The starting design is a 73-residue helical minibinder set against peptidoglycan-associated lipoprotein, which it meets with its second and fourth helices.

The target sequence is: MKRLLIPAALALLLAACSSTPDSSDKAGGAPVETRGGSGGVTTVTTGGVESRGLPAVLTDPTSILSKRSVYFDFDSYEVKSEYKDLVTAHAKFLTDNRQFKMLIQGNTDERGSREYNLALGQKRADAVRKMLTLLGAREDQLESVSLGEEKPKNEGHDESAWAQNRRGDMLYSGEF

The starting binder sequence is: DIRAFVEEYGPHMSERQRAELERLLRFIAGGLTPRQLRRALRRLRAWAREHPDAAPNQYVLAFMEYAREIRAQ

On the binder's helix 2, R23 forms a salt bridge with the target's E143, and L24 rests against the same glutamate. F27 lies across the target's K101 to L103, Q141 to E143 and F176, while I28 also meets F176. From helix 4, N57, V60, L61 and M64 touch the target's L118, V145, L147 and L103 respectively, and R71 hydrogen bonds to the backbone of the target's F176.

Nothing here is measured in a laboratory: every structure and every effect on binding is computed. Each design is compared with the parent sequence, meaning the best design up to that point.

R23G is predicted to bind more weakly than the parent sequence. The binder's arginine lies against the target's E143 and pairs with its charge, despite the like charge of the target's R129 nearby. With glycine, the binder cannot be placed reliably. Loss of the salt bridge is a likely cause, although glycine also tends to destabilize a helix.

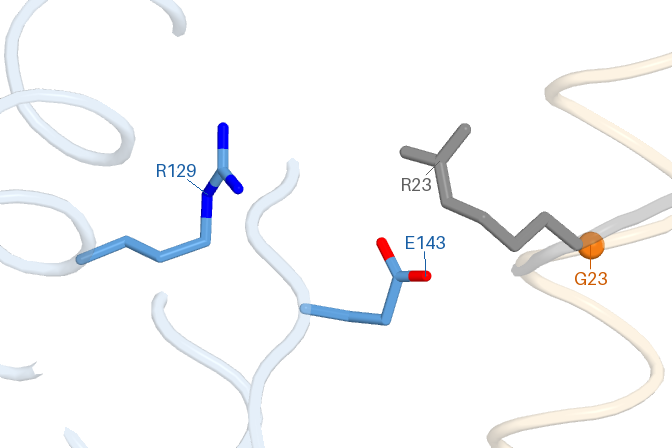
R23G beside the target's R129 and E143, with the old side chain in gray, the new one in orange and target residues in blue. In every panel, a dashed line is a polar contact in that particular model; the text counts only contacts that most of the models share.

F27K yields a binder expected to grip the target less firmly. Phenylalanine covers a patch formed by the target's L103, F176 and neighboring strand residues, whereas the lysine variant has no dependable placement. A flexible, charged chain is probably a poor substitute for a flat nonpolar ring, especially beside the target's K101.

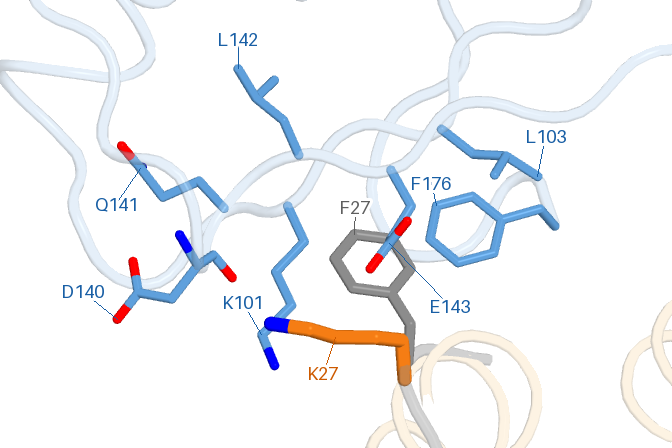
F27K laid onto the earlier pose, among target residues including K101, L103, E143 and F176.

Given R23K and R71M together, predicted binding drops. Lysine keeps the charge facing the target's E143 but shortens its reach, and methionine cannot make the arginine's hydrogen bond to the backbone of the target's F176. The binding geometry becomes uncertain, and neither edit can be blamed alone.

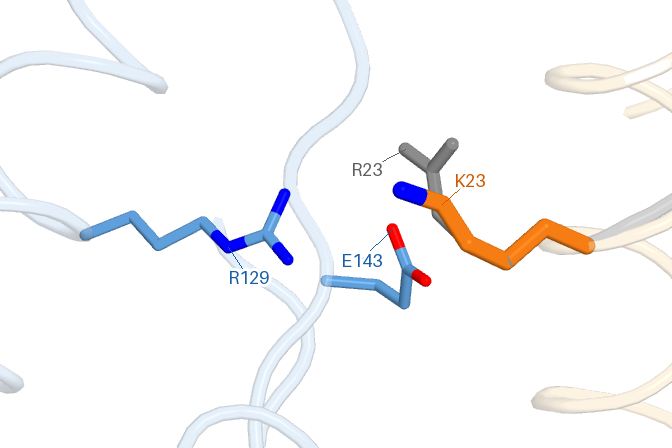
R23K laid onto the earlier pose, near the target's R129 and E143.

In the T33S mutant, modelled binding is essentially preserved. Neither side chain at this binder loop position makes lasting contact with the target, so removing a methyl group has little to disturb. The starting design remains the parent sequence.

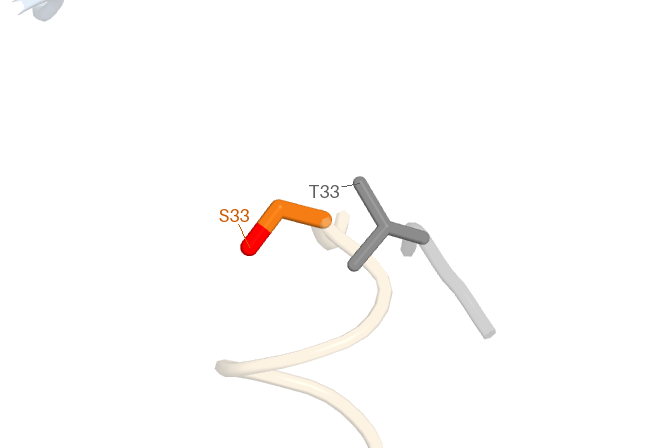
T33S, with no target residue close enough to be drawn.

For L24H with A55L, the prediction is much improved binding. Where leucine only leans on the target's E143, histidine hydrogen bonds to it and rests against V145. In a binder loop, L55 reaches the target's helical R114 and E115, with which alanine has no stable contact. The pose shifts: the binder's P56 meets the target's L118, N57 hydrogen bonds to the backbone of L147, and L61 reaches E150. A polar partner for the glutamate and a larger nonpolar surface against the helix could both help, though this design cannot separate them. Both edits enter the parent sequence.

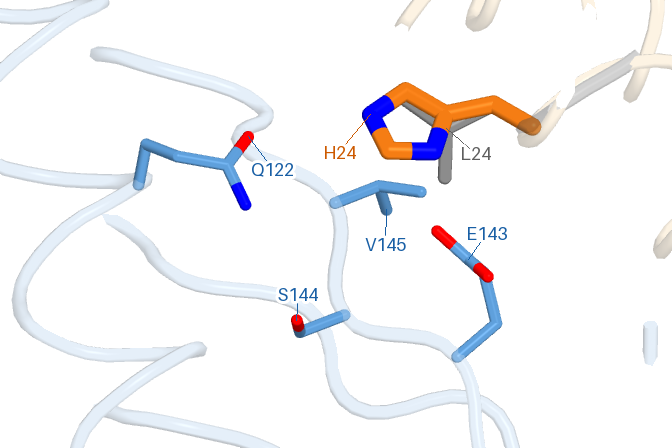
L24H with the target's Q122, E143, S144 and V145, the old binder laid onto the new pose.

Against this new parent sequence, N57D is computed to be far weaker. Aspartate still touches the target's L118, but the backbone hydrogen bond moves from L147 to G148, and a negative charge now sits near the target's E150. The binder's L55 loses the target's E115, and L61 loses E150. Repulsion and the loss of the amide's hydrogen bond donor plausibly outweigh new contacts made by the binder's I28, M64 and R68.

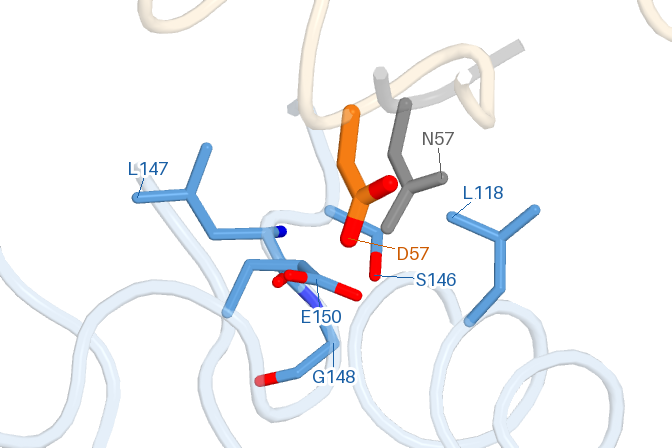
N57D near the target's L118, L147, G148 and E150.

F27Y gives a binder predicted to hold the target much less firmly. Tyrosine adds only a hydroxyl to the ring lying over the target's L103 and F176, yet no trustworthy pose emerges. The patch may lack either the room or a hydrogen bond partner for that group.

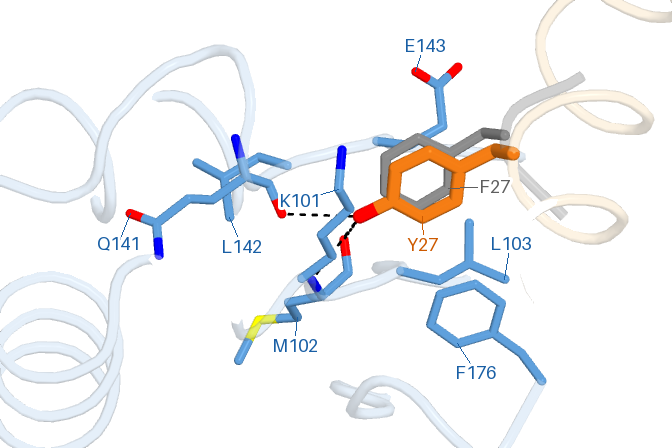
F27Y among target residues including K101, L103, E143 and F176.

With E65I, expected binding stays about level. The binder's glutamate has no steady partner in the parent sequence, while isoleucine touches L13 in the target's hydrophobic N-terminal stretch, and the binder's Q58 settles against the target's E150. These added contacts bring no clear benefit, and the edit is not kept.

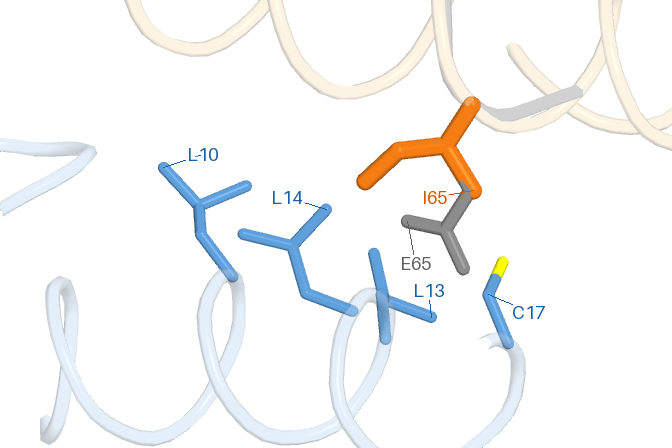
E65I with the target's L10, L13, L14 and C17, the old binder laid onto the new pose.

The double mutant R23Y and F27H shows greatly diminished binding in the model. Tyrosine cannot form the salt bridge with the target's E143, and histidine offers a smaller, more polar ring to the patch around L103. The binder again lacks a reliable position, and either edit or both could be responsible.

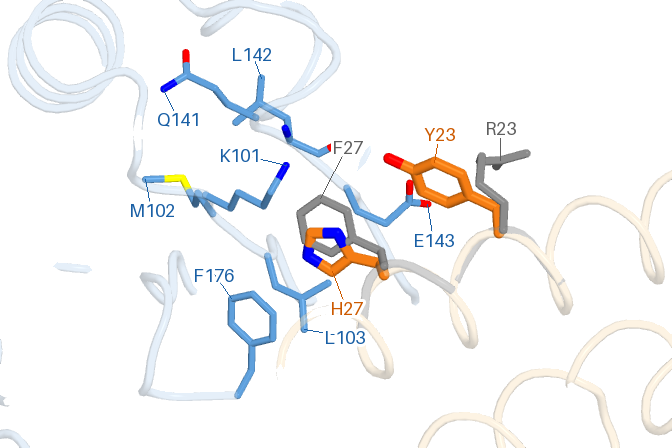
F27H, made together with R23Y, laid onto the earlier pose near the target's K101, L103, E143 and F176.

For E50H, the computed verdict is little change. This position on the binder's helix 3 holds no persistent target contact before or after the edit. The binder's Q58 gains contact with the target's E150, without evident effect, and the parent sequence stands.

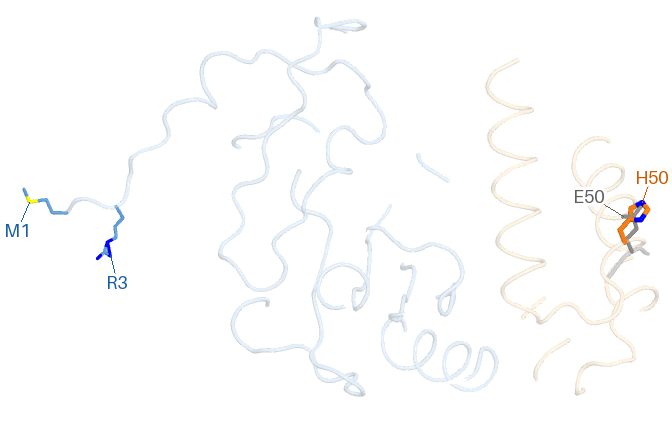
E50H with the target's M1 and R3.

L61I is predicted to be far stronger than the parent sequence. Both isomers lie against the target's loop residues L147, E150 and K151, and the only other reported change is that the binder's M64 leaves the target's L103. The contacts do not explain so large a gain, although branching nearer the backbone may fit the loop more closely. I61 is carried forward.

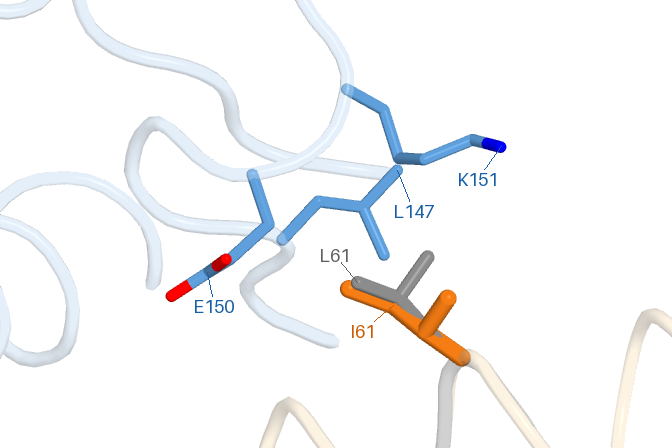
L61I against the target's L147, E150 and K151, the old binder laid onto the new pose.

N57Y produces a binder with a much looser predicted grip. Tyrosine keeps contact with the target's L118 and L147 and hydrogen bonds to E150, but gives up the bond to the L147 backbone. The pose shifts, bringing the binder's H24 and I28 closer to the target while L55 loses the target's E115 and P56 loses L118. Taken with the aspartate result, this suggests that the site needs asparagine's particular combination of small size and a neutral amide.

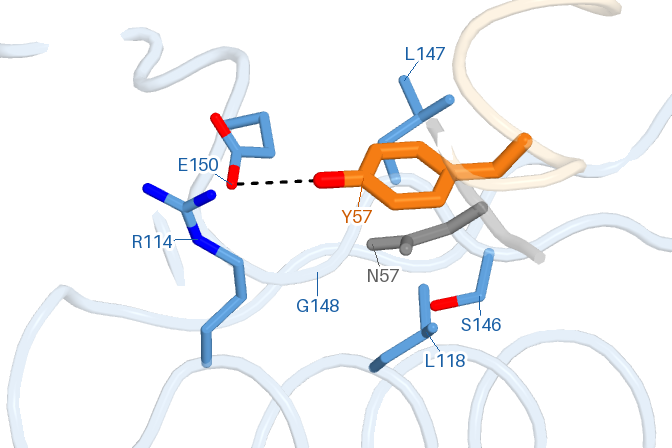
N57Y near the target's R114, L118, L147 and E150.

Given I28Q, modelled binding falls steeply. Both side chains only graze the target's L103 and F176, and the binder's H24 actually gains contact with the target's E143, so the contacts offer little explanation. Isoleucine may help keep the surroundings of the binder's F27 nonpolar, or support the binder's own fold.

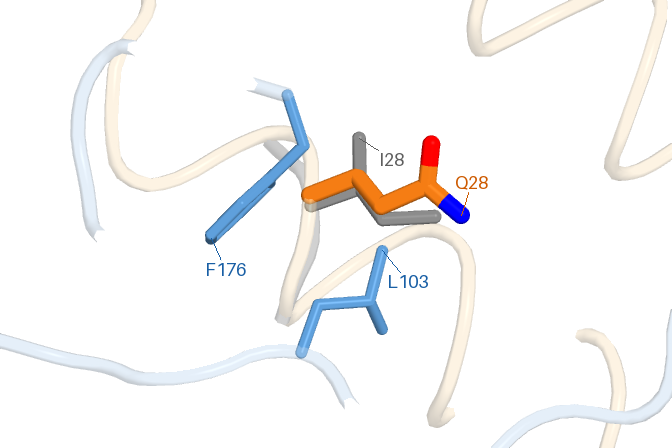
I28Q beside the target's L103 and F176.

In the H24N mutant, predicted binding is diminished. Like histidine, asparagine hydrogen bonds to the target's E143 and touches V145, but the pose shifts. The hydrogen bond alone therefore seems insufficient, and the ring's length and shape may set the spacing between the proteins.

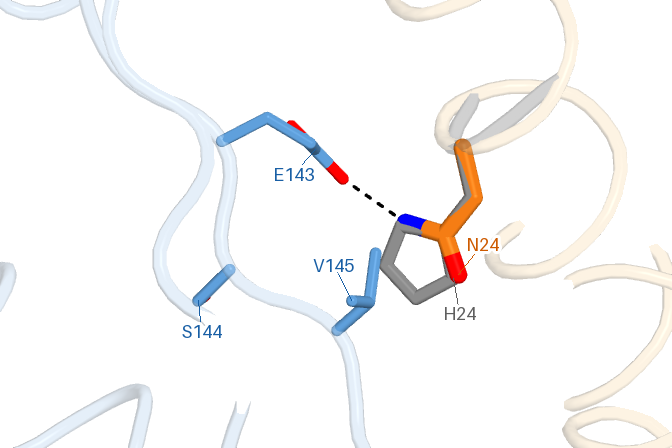
H24N with the target's E143, S144 and V145, the old binder laid onto the new pose.

For the reversion H24L, the prediction is weakened binding. Leucine returns to leaning on the target's E143, without the hydrogen bond or the V145 contact. Farther away, the binder's L55, P56 and N57 lose their respective links to the target's E115, L118 and L147 backbone. Because L55 is still present, this design shows that histidine contributes in its own right, perhaps by positioning the other end of the interface.

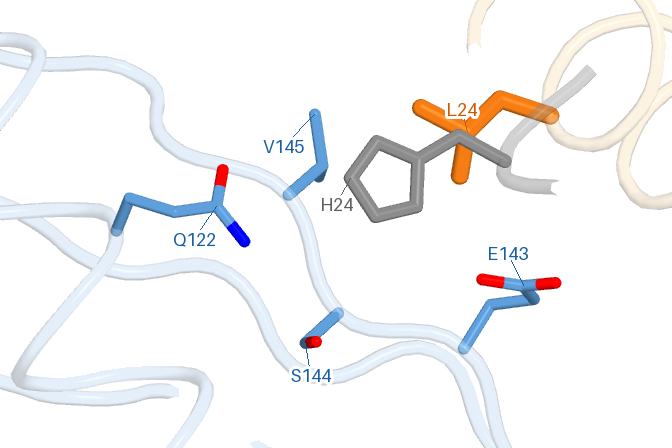
H24L with the target's Q122, E143, S144 and V145.

Q58D is expected to be far weaker than the parent sequence. Glutamine only brushes the target's E150, whereas aspartate brings a like charge close to it and forms a salt bridge with the target's R114. The binder's N57 trades its backbone partner from the target's L147 to S146, while L55 loses E115 and P56 loses L118. The new ion pair apparently cannot repay the repulsion and the rearrangement.

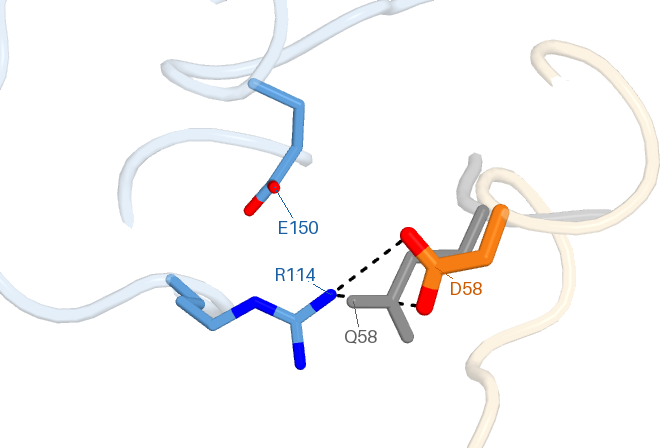
Q58D with the target's R114 and E150.

F27Q yields a binder computed to grip the target far less firmly. Replacing the ring with an amide leaves no credible pose over the target's L103 and F176. Since lysine and tyrosine also fare poorly here, the patch seems to favor a ring that is wholly nonpolar.

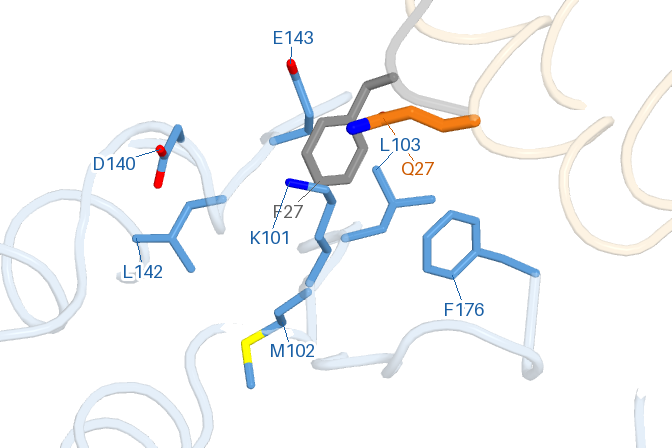
F27Q among target residues including K101, L103, E143 and F176.

With Q58K, predicted binding rises. Lysine turns glutamine's glancing contact with the target's E150 into a salt bridge. The contrast with aspartate suggests that charge complementarity with this glutamate governs the position, and the edit is kept.

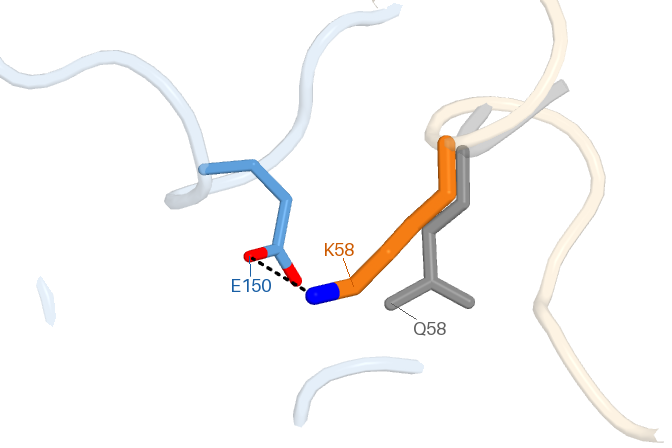
Q58K beside the target's E150.

The best design overall carries L24H, A55L, Q58K and L61I. It is predicted to bind far better than the starting design, with a confidently modelled interface in which the binder's E65 also forms a salt bridge with the target's K151.

Its sequence is: DIRAFVEEYGPHMSERQRAELERHLRFIAGGLTPRQLRRALRRLRAWAREHPDALPNKYVIAFMEYAREIRAQ

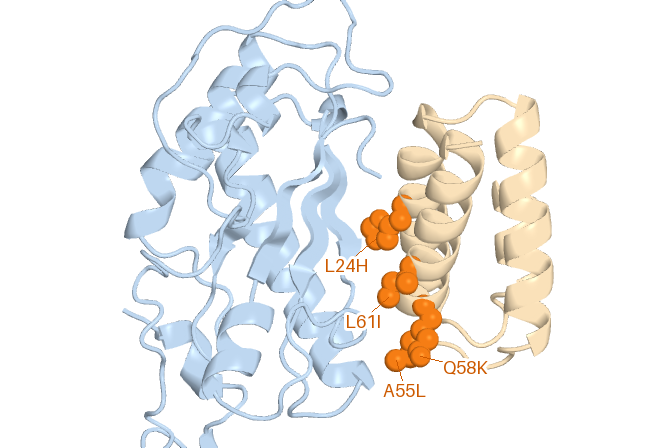
The whole final complex, with the target in pale blue, the binder in pale orange and the side chains that differ from the start as orange spheres.

For this target, the predictions favor a binder that spans the exposed strands and engages the helix and loop beside them. On helix 2, they favor phenylalanine at 27 over the target's L103 and F176, a nonpolar neighbor at 28, and arginine at 23 and histidine at 24 to satisfy the target's E143. On helix 4, they favor asparagine at 57 for the target's L147 backbone, a positive charge at 58 for E150, and isoleucine at 61 against the same loop. The binder's L55, resting on the target's R114 and E115, and R71, bonded to the F176 backbone, belong to this arrangement, although neither is tested alone. The edits tried at binder positions 33, 50 and 65 make little predicted difference. The predictions disfavor polar groups at 27 and 28, loss of the arginine at 23, a bulky ring at 57, and negative charge at 57 or 58 near the target's E150.